A binder to this site on the Streptomyces sulfate transporter/antisigma-factor antagonist STAS protein faced a mixed chemical problem. It had to cover a tryptophan and a small nonpolar patch while accommodating acidic and basic side chains, mostly on loops. All structures and binding effects described here were computed, not measured in a laboratory.

Target sequence: MLTVHRTRHHNGGAELTAYREAYTGGEWQLYVAGEFDEATTGPLADVLDDACRQRAWRIVIDCSAVTFADVAFLRALLTPHAHDIQVVLASPSTAVRRLLQATGTVNRFPVTRRAWSTPTR

Starting nanobody: QVQLQESGGGLVQPGGSLRLSCAASGFTFSIVNMYWVRQAPGEGREWVSVIILKTGRTYYADSVKGRFTIARDNVKNTLYLLMDSLKSDDTAVYYCAAETLDTEFNELDLHWGQGTQVTVSS

This is the structural model for those sequences.
């Protein structure tokens, strides 16, 4: 089942598109774009909470279009770890990489080149 | 370098049981997740089950839940799929897959076996 959720924010614009990967049944795929701070991260945090309630085993987040991210963004990404749900970052932007480096959390988030997690032949 | 070899496929009647095996060799300590995926003739690949090696947790596609069990023998580095109550819809080539984590780059890679045929027919 694919679910598209989009949020616009005029103060620098955070954009969230959320999918549920029908192929895996328990893996969620998210696309996030724009600037993420305390004022804009709420919808992302809500989707991550929903994935935890529905017992996703993994969440894959395409961060390639994130232009700014602070500790509010990181805090949201860390929440699934308390539920033993893996968070994988697809193609993280420079802003995301800098945040993880500055906070010492690079090793908490495996990366992949694929925006969508699919088995290959 | 991880290598995977499936075995245990065959012909079975509806309602029957079968156990698939996947032997992992090579650089196996880097494996973090293991999967069973199947492909019926003329169809796309369908995810069947996953085991998370860190926690031991298992997950199943709705189509096999309650009938199939994924299990791993850590000593032998062998993954199993125990299939009960088999139906004609379960006819497919079954592939083992492993995700490895490259700790130098913190990057996930996916490795596939060659597949083993399961045919459920009266």
């Amino acid at each position: 089942m694919l679910t598209v959720h989009r949020t616009r924010h005029h103060n620098g614009g955070a954009e969230l598109t959320a999918y549920r990967e029908a192929y895996t049944g328990g893996e969620w795929q998210l696309y996030v774009a724009g600037e993420f701070d305390e004022a804009t991260t709420g919808p992302l945090a809500d989707v991550l909470d929903d994935a935890c309630r529905q017992r996703a085993w993994r969440i894959v987040i395409d961060c390639s279009a994130v232009t700014f991210a602070d500790v509010a963004f990181l805090r949201a990404l860390l929440t699934p770890h308390a539920h033993d749900i893996q968070v994988v970052l697809a193609s993280p932007s420079t802003a995301v990489r800098r945040l993880l480096q500055a906070t010492g959390t690079v090793n908490r988030f495996p990366v992949t080149r694929r925006a969508w997690s699919t088995p290959t032949r | 370098q991880v290598q995977l070899q499936e075995s245990g496929g065959g012909l079975v009647q509806p309602g029957g049981s079968l156990r698939l095996s996947c032997a992992a060799s090579g650089f196996t300590f880097s494996i973090v997740n293991m999967y069973w995926v199947r492909q019926a003739p003329g169809e796309g690949r369908e995810w069947v089950s996953v085991i998370i090696l860190k926690t031991g947790r298992t997950y199943y596609a709705d189509s096999v839940k309650g009938r199939f069990t994924i299990a791993r023998d850590n000593v032998k580095n062998t993954l199993y799929l125990l299939m009960d109550s088999l139906k004609s819809d379960d006819t497919a080539v079954y592939y083992c897959a492993a995700e490895t984590l490259d700790t130098e780059f913190n990057e996930l890679d996916l490795h596939w076996g060659q597949g083993t045929q399961v045919t459920v027919s009266s």

Numbering is sequential along each chain, and residues are the binder's unless marked as the target's. Each variant was made from the baseline, the best design so far.

## Variant 1: Y35F, E107D, L108F

In CDR1, Y35 lay against target W57 and hydrogen-bonded to target R58. In CDR3, E107 touched target V111 and formed a salt bridge with target R113, while L108 covered target V88 and P110. With all three swaps in place, predicted binding fell. No reliable pose emerged to explain why.

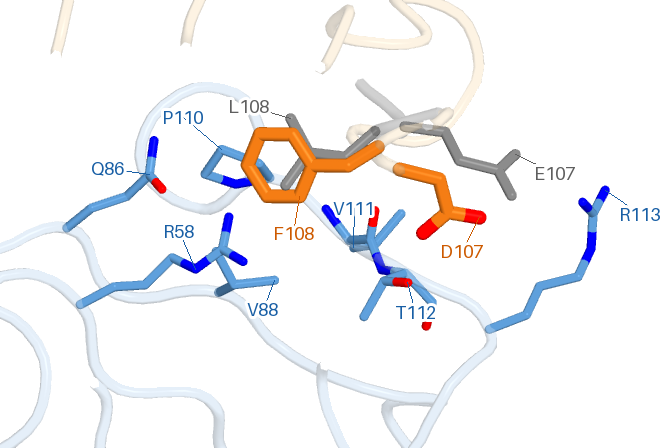
L108F and E107D are overlaid on the earlier pose near target V88, P110, V111 and R113, with old side chains gray, new ones orange and target residues blue. The close-ups each come from a single predicted structure, whose polar contacts are dashed; the text goes by what most predictions agree on, which may be fewer bonds.

## Variant 2: Y35N, I52F

Both Y35 and the CDR2 residue I52 rested on target W57. Against the baseline, this variant was predicted to bind far more weakly. Its placement was uncertain, but shrinking one neighbor of the tryptophan while enlarging another may have spoiled the fit.

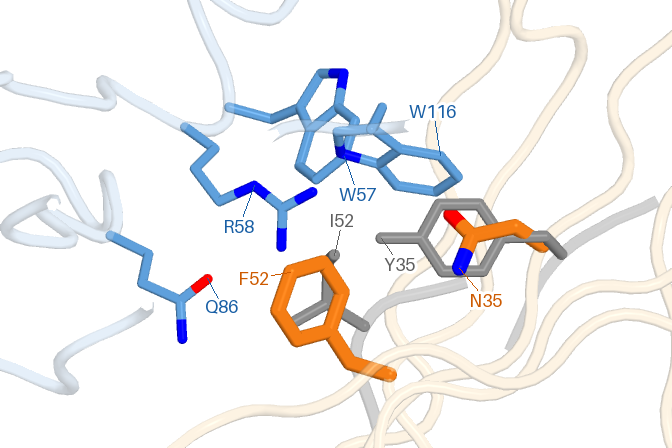
Y35N and I52F are shown near target W57, R58 and Q86.

## Variant 3: Y35F, T55N

Y35F removed the hydroxyl that bonded to target R58, while T55 in CDR2 had no lasting contact. Carrying both swaps, the binder improved in predicted binding and became the baseline. F35 still covered target W57, and N55 grazed target D84. The hydroxyl thus seemed dispensable, although neither swap could be credited alone.

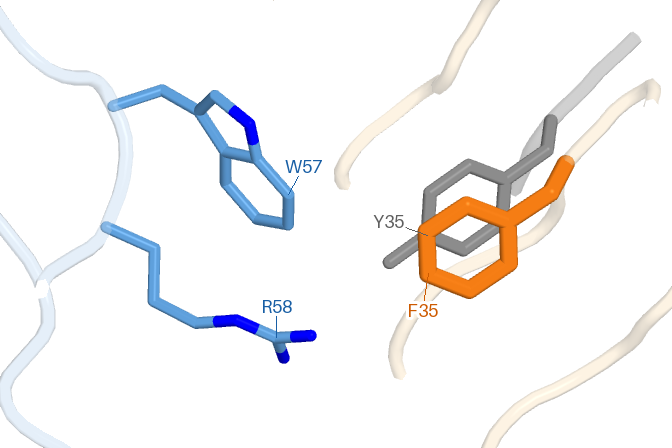
Y35F is shown beside target W57 and R58.

## Variant 4: L108W, L110W

L108 sat on target V88 and P110 and paired its backbone with target V111. Nearby L110 had no steady partner. With both tryptophans in place, predicted binding fell sharply. No dependable structure resulted, though a bulky ring at 108 might have crowded the backbone pairing.

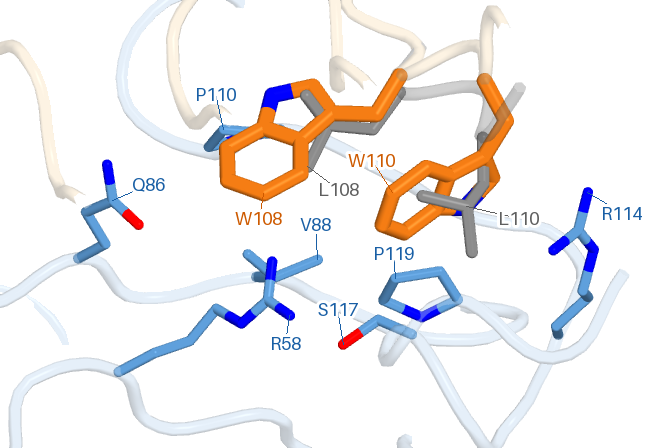
L108W and L110W are shown near target V88, P110 and R114.

## Variant 5: Y59L, E99Y

Y59 in CDR2 leaned on target W57, and E99 in CDR3 formed a salt bridge with target R58. The variant was predicted to bind much more weakly than the baseline. Its pose was unresolved, but losing an aromatic contact, a charge pair or both was plausibly costly.

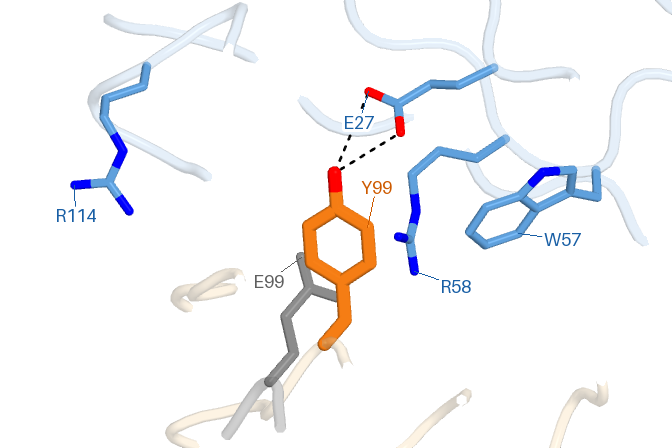
E99Y is shown near target E27, W57 and R58.

## Variant 6: N33T, V50Y, E107W

N33 in CDR1 brushed target W57, R58 and Q86. V50 in CDR2 touched target W57, and E107 engaged target V111 and R113. Carrying these swaps, the binder was greatly impaired in predicted binding. It could not be placed reliably, perhaps because tyrosine needed more room than valine had occupied.

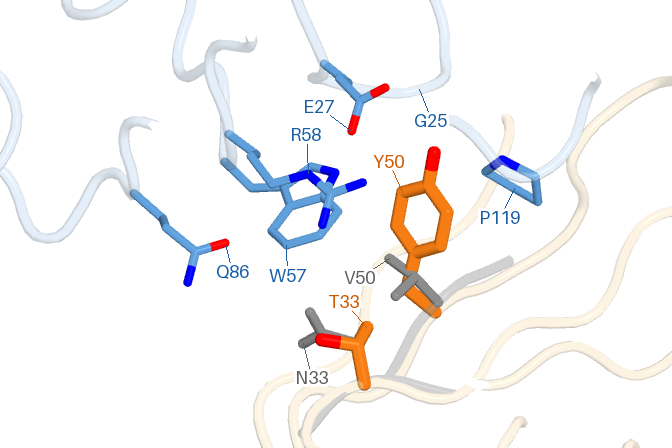
V50Y and N33T are shown near target G25, W57 and R58.

## Variant 7: N33P, I52R, L110I

N33 lightly touched target W57, R58 and Q86, I52 lay on the same tryptophan, and L110 lacked a regular contact. With these swaps in place, predicted binding dropped steeply. No trustworthy pose identified the cause, although proline might have distorted CDR1.

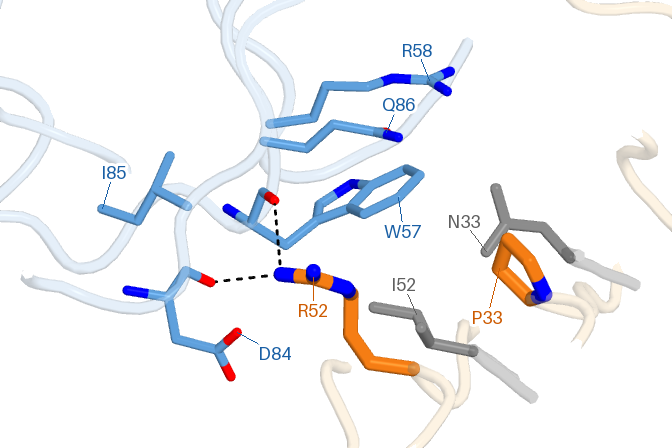
I52R and N33P are shown near target W57, D84 and Q86.

## Variant 8: I52H, L108F

Rings replaced I52, on target W57, and L108, on target V88 and P110. Compared with the baseline, the variant was predicted to bind far more weakly. Both new residues kept those partners, but the binder shifted and F35 lost target W57. Accommodating the rings may have cost packing elsewhere.

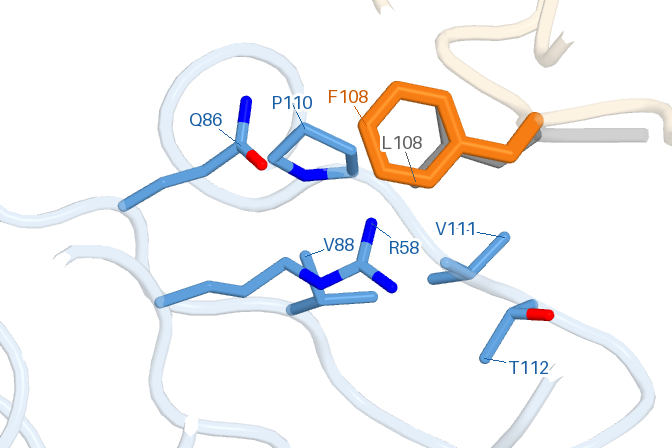
L108F is shown beside target V88, P110 and V111.

## Variant 9: N33V, E107D

N33 only skimmed the region around target W57, whereas E107 lay on target V111 and paired with target R113. Carrying both swaps, the binder was impaired in predicted binding. V33 now packed against target W57, and framework R45 against target Y23, but D107 lost the salt bridge and scarcely reached target V111. The shorter acid's poor reach may have outweighed those gains.

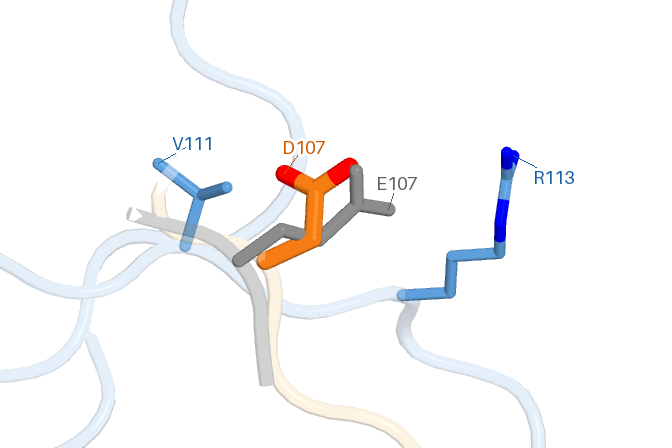
E107D is shown beside target V111 and R113.

## Variant 10: R57E, E107D

R57 in CDR2 formed a salt bridge with target D84, as E107 did with target R113. With these swaps in place, predicted binding fell. E57 found no steady partner, and D107 again only grazed target V111. Reversing the charge opposite an aspartate probably hurt, though this effect was not isolated.

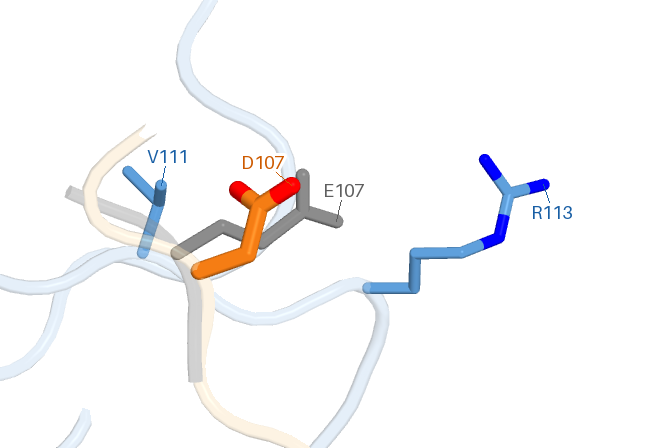
E107D is shown with target V111 and R113.

## Variant 11: N55Y, Y59I

N55 had brushed target D84, and Y59 had rested on target W57. This variant was predicted to bind more weakly than the baseline. I59 still touched the tryptophan, but Y55 made no lasting contact, the pose moved, and R57 lost its salt bridge to target D84. That indirect loss may have contributed.

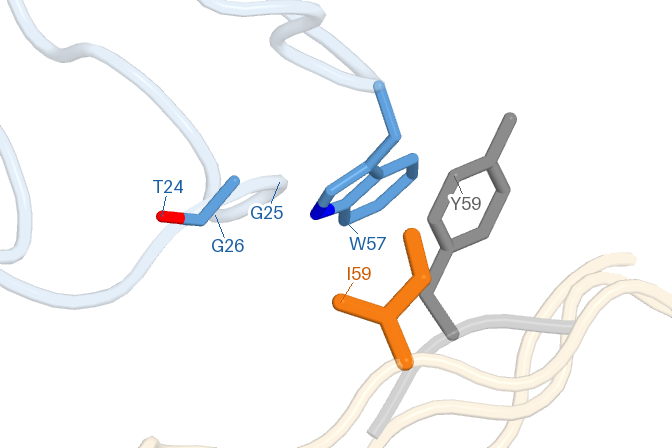
Y59I is shown near target T24, G25, G26 and W57.

## Variant 12: I52R, K54D, R57K

Within CDR2, I52 touched target W57, K54 had no steady partner, and R57 paired with target D84. Carrying these swaps, the binder improved in predicted binding and became the baseline.

R52 lay against target W57 and Q86, and engaged target D84 through both a salt bridge and a hydrogen bond to its backbone. K57 also paired with that aspartate, while D54 grazed target Q86. Arginine probably suited position 52 because its long stem could pack while its tip reached the acid. Variant 7 had also contained I52R, suggesting that the accompanying swaps mattered.

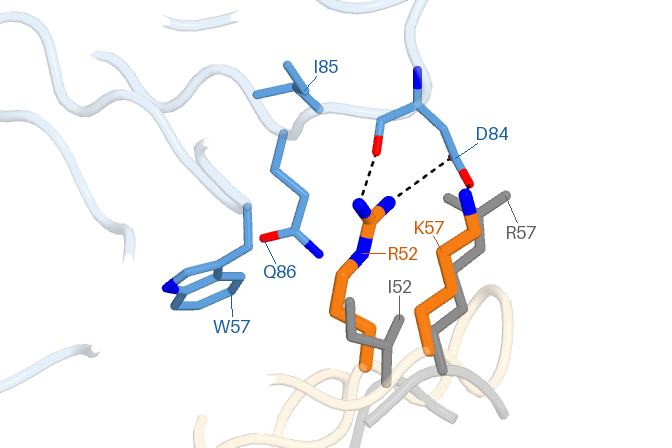
I52R and R57K are shown near target W57, D84 and Q86.

## Variant 13: E99R, D109H

E99 paired with target R58 and hydrogen-bonded to target W116, while D109 in CDR3 had no persistent contact. With both acids replaced, predicted binding fell sharply. The pose was uncertain, but an arginine facing target R58 would likely have turned attraction into repulsion.

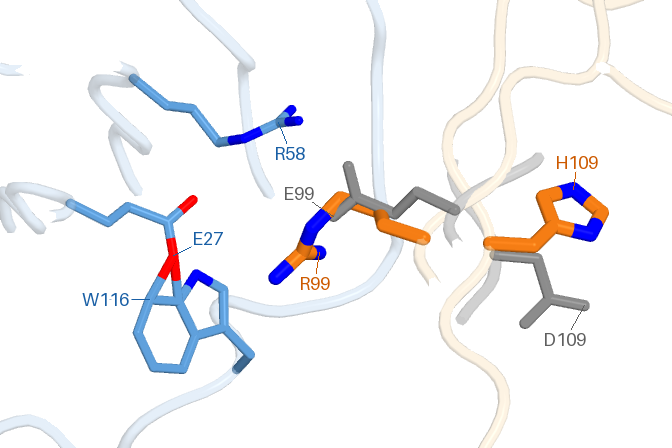
E99R and D109H are shown near target E27, R58 and W116.

## Variant 14: F35R, E107V

F35 rested on target W57, and E107, in this baseline, touched only target V111. The variant was predicted to bind more tightly than the baseline and replaced it.

R35 kept the tryptophan contact, formed a salt bridge with target E27 and hydrogen-bonded to the backbone of target T24, despite lying near the positive target R58. V107 packed against target R113. In the framework, V37 gained contact with target T24, and W47 gained packing and a backbone hydrogen bond with target A22, although L110 lost contact with target W116. The broader hold on the loop around target T24 may have outweighed the repulsion, but the swaps were not tested separately.

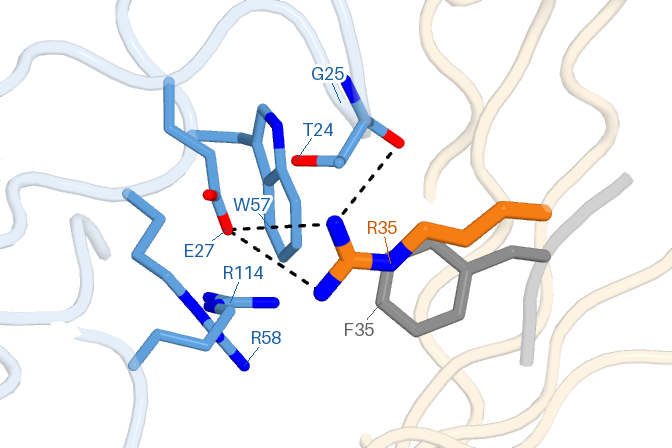
F35R is shown near target T24, E27, W57 and R58.

## Variant 15: R35Y, R52I, V107E

These swaps restored three starting residues. R35 had engaged target T24, E27 and W57, R52 had reached target W57, D84 and Q86, and V107 had touched target R113. Carrying the reversions, the binder was greatly impaired in predicted binding.

Y35 and I52 still met target W57, Y35 bonded to target R58, and E107 touched target V111. However, both arginine salt bridges vanished and the pose shifted, separating N33 from target W57 and V37 from target T24, and breaking the W47 hydrogen bond to target A22. The replaced residues had probably helped to seat the wider interface.

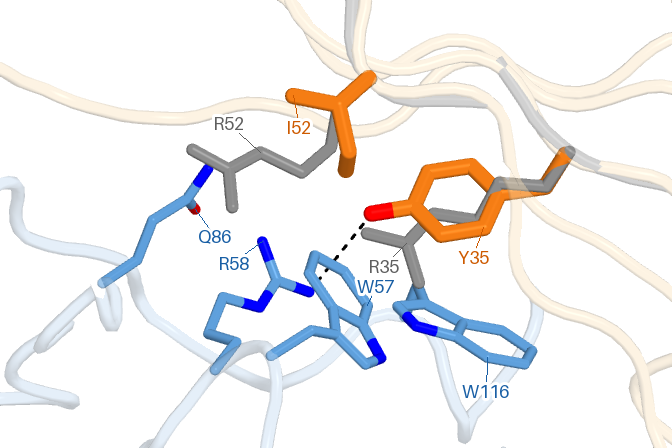
R35Y and R52I are shown near target W57, R58 and Q86, with the old binder overlaid on the new pose.

## The resulting design

The best design was variant 14, which carried Y35R, I52R, K54D, T55N, R57K and E107V relative to the start. It was predicted to bind far better than the starting nanobody, with a confidently modelled interface.

Final sequence: QVQLQESGGGLVQPGGSLRLSCAASGFTFSIVNMRWVRQAPGEGREWVSVIRLDNGKTYYADSVKGRFTIARDNVKNTLYLLMDSLKSDDTAVYYCAAETLDTEFNVLDLHWGQGTQVTVSS

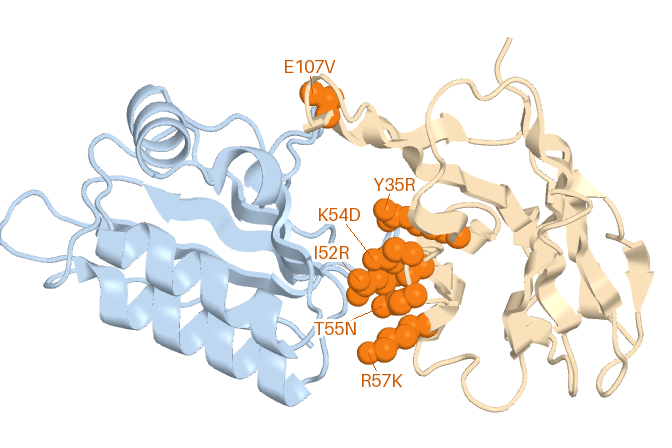
The final complex is shown with the target pale blue, the binder pale orange and side chains that differ from the start as orange spheres.

The predictions favored surrounding target W57 with N33, R35, V50, R52 and Y59 while matching the charges nearby. Long basic side chains at 35 and 52 could both pack and reach target E27 and D84, respectively. A basic residue at 57 and a polar N55 also engaged target D84, and an acid at 99 met target R58. Framework V37 and W47 held the loop around target T24. In CDR3, N106 and L108 paired backbones with target V111, with modest nonpolar side chains favored at 107 and 108.

The predictions disfavored variants with aromatic rings at 50, 52 or 108, an aliphatic residue at 59, an acid at 57, aspartate at 107, or no acid at 99. Because every swap came with others, these preferences were inferred from combinations.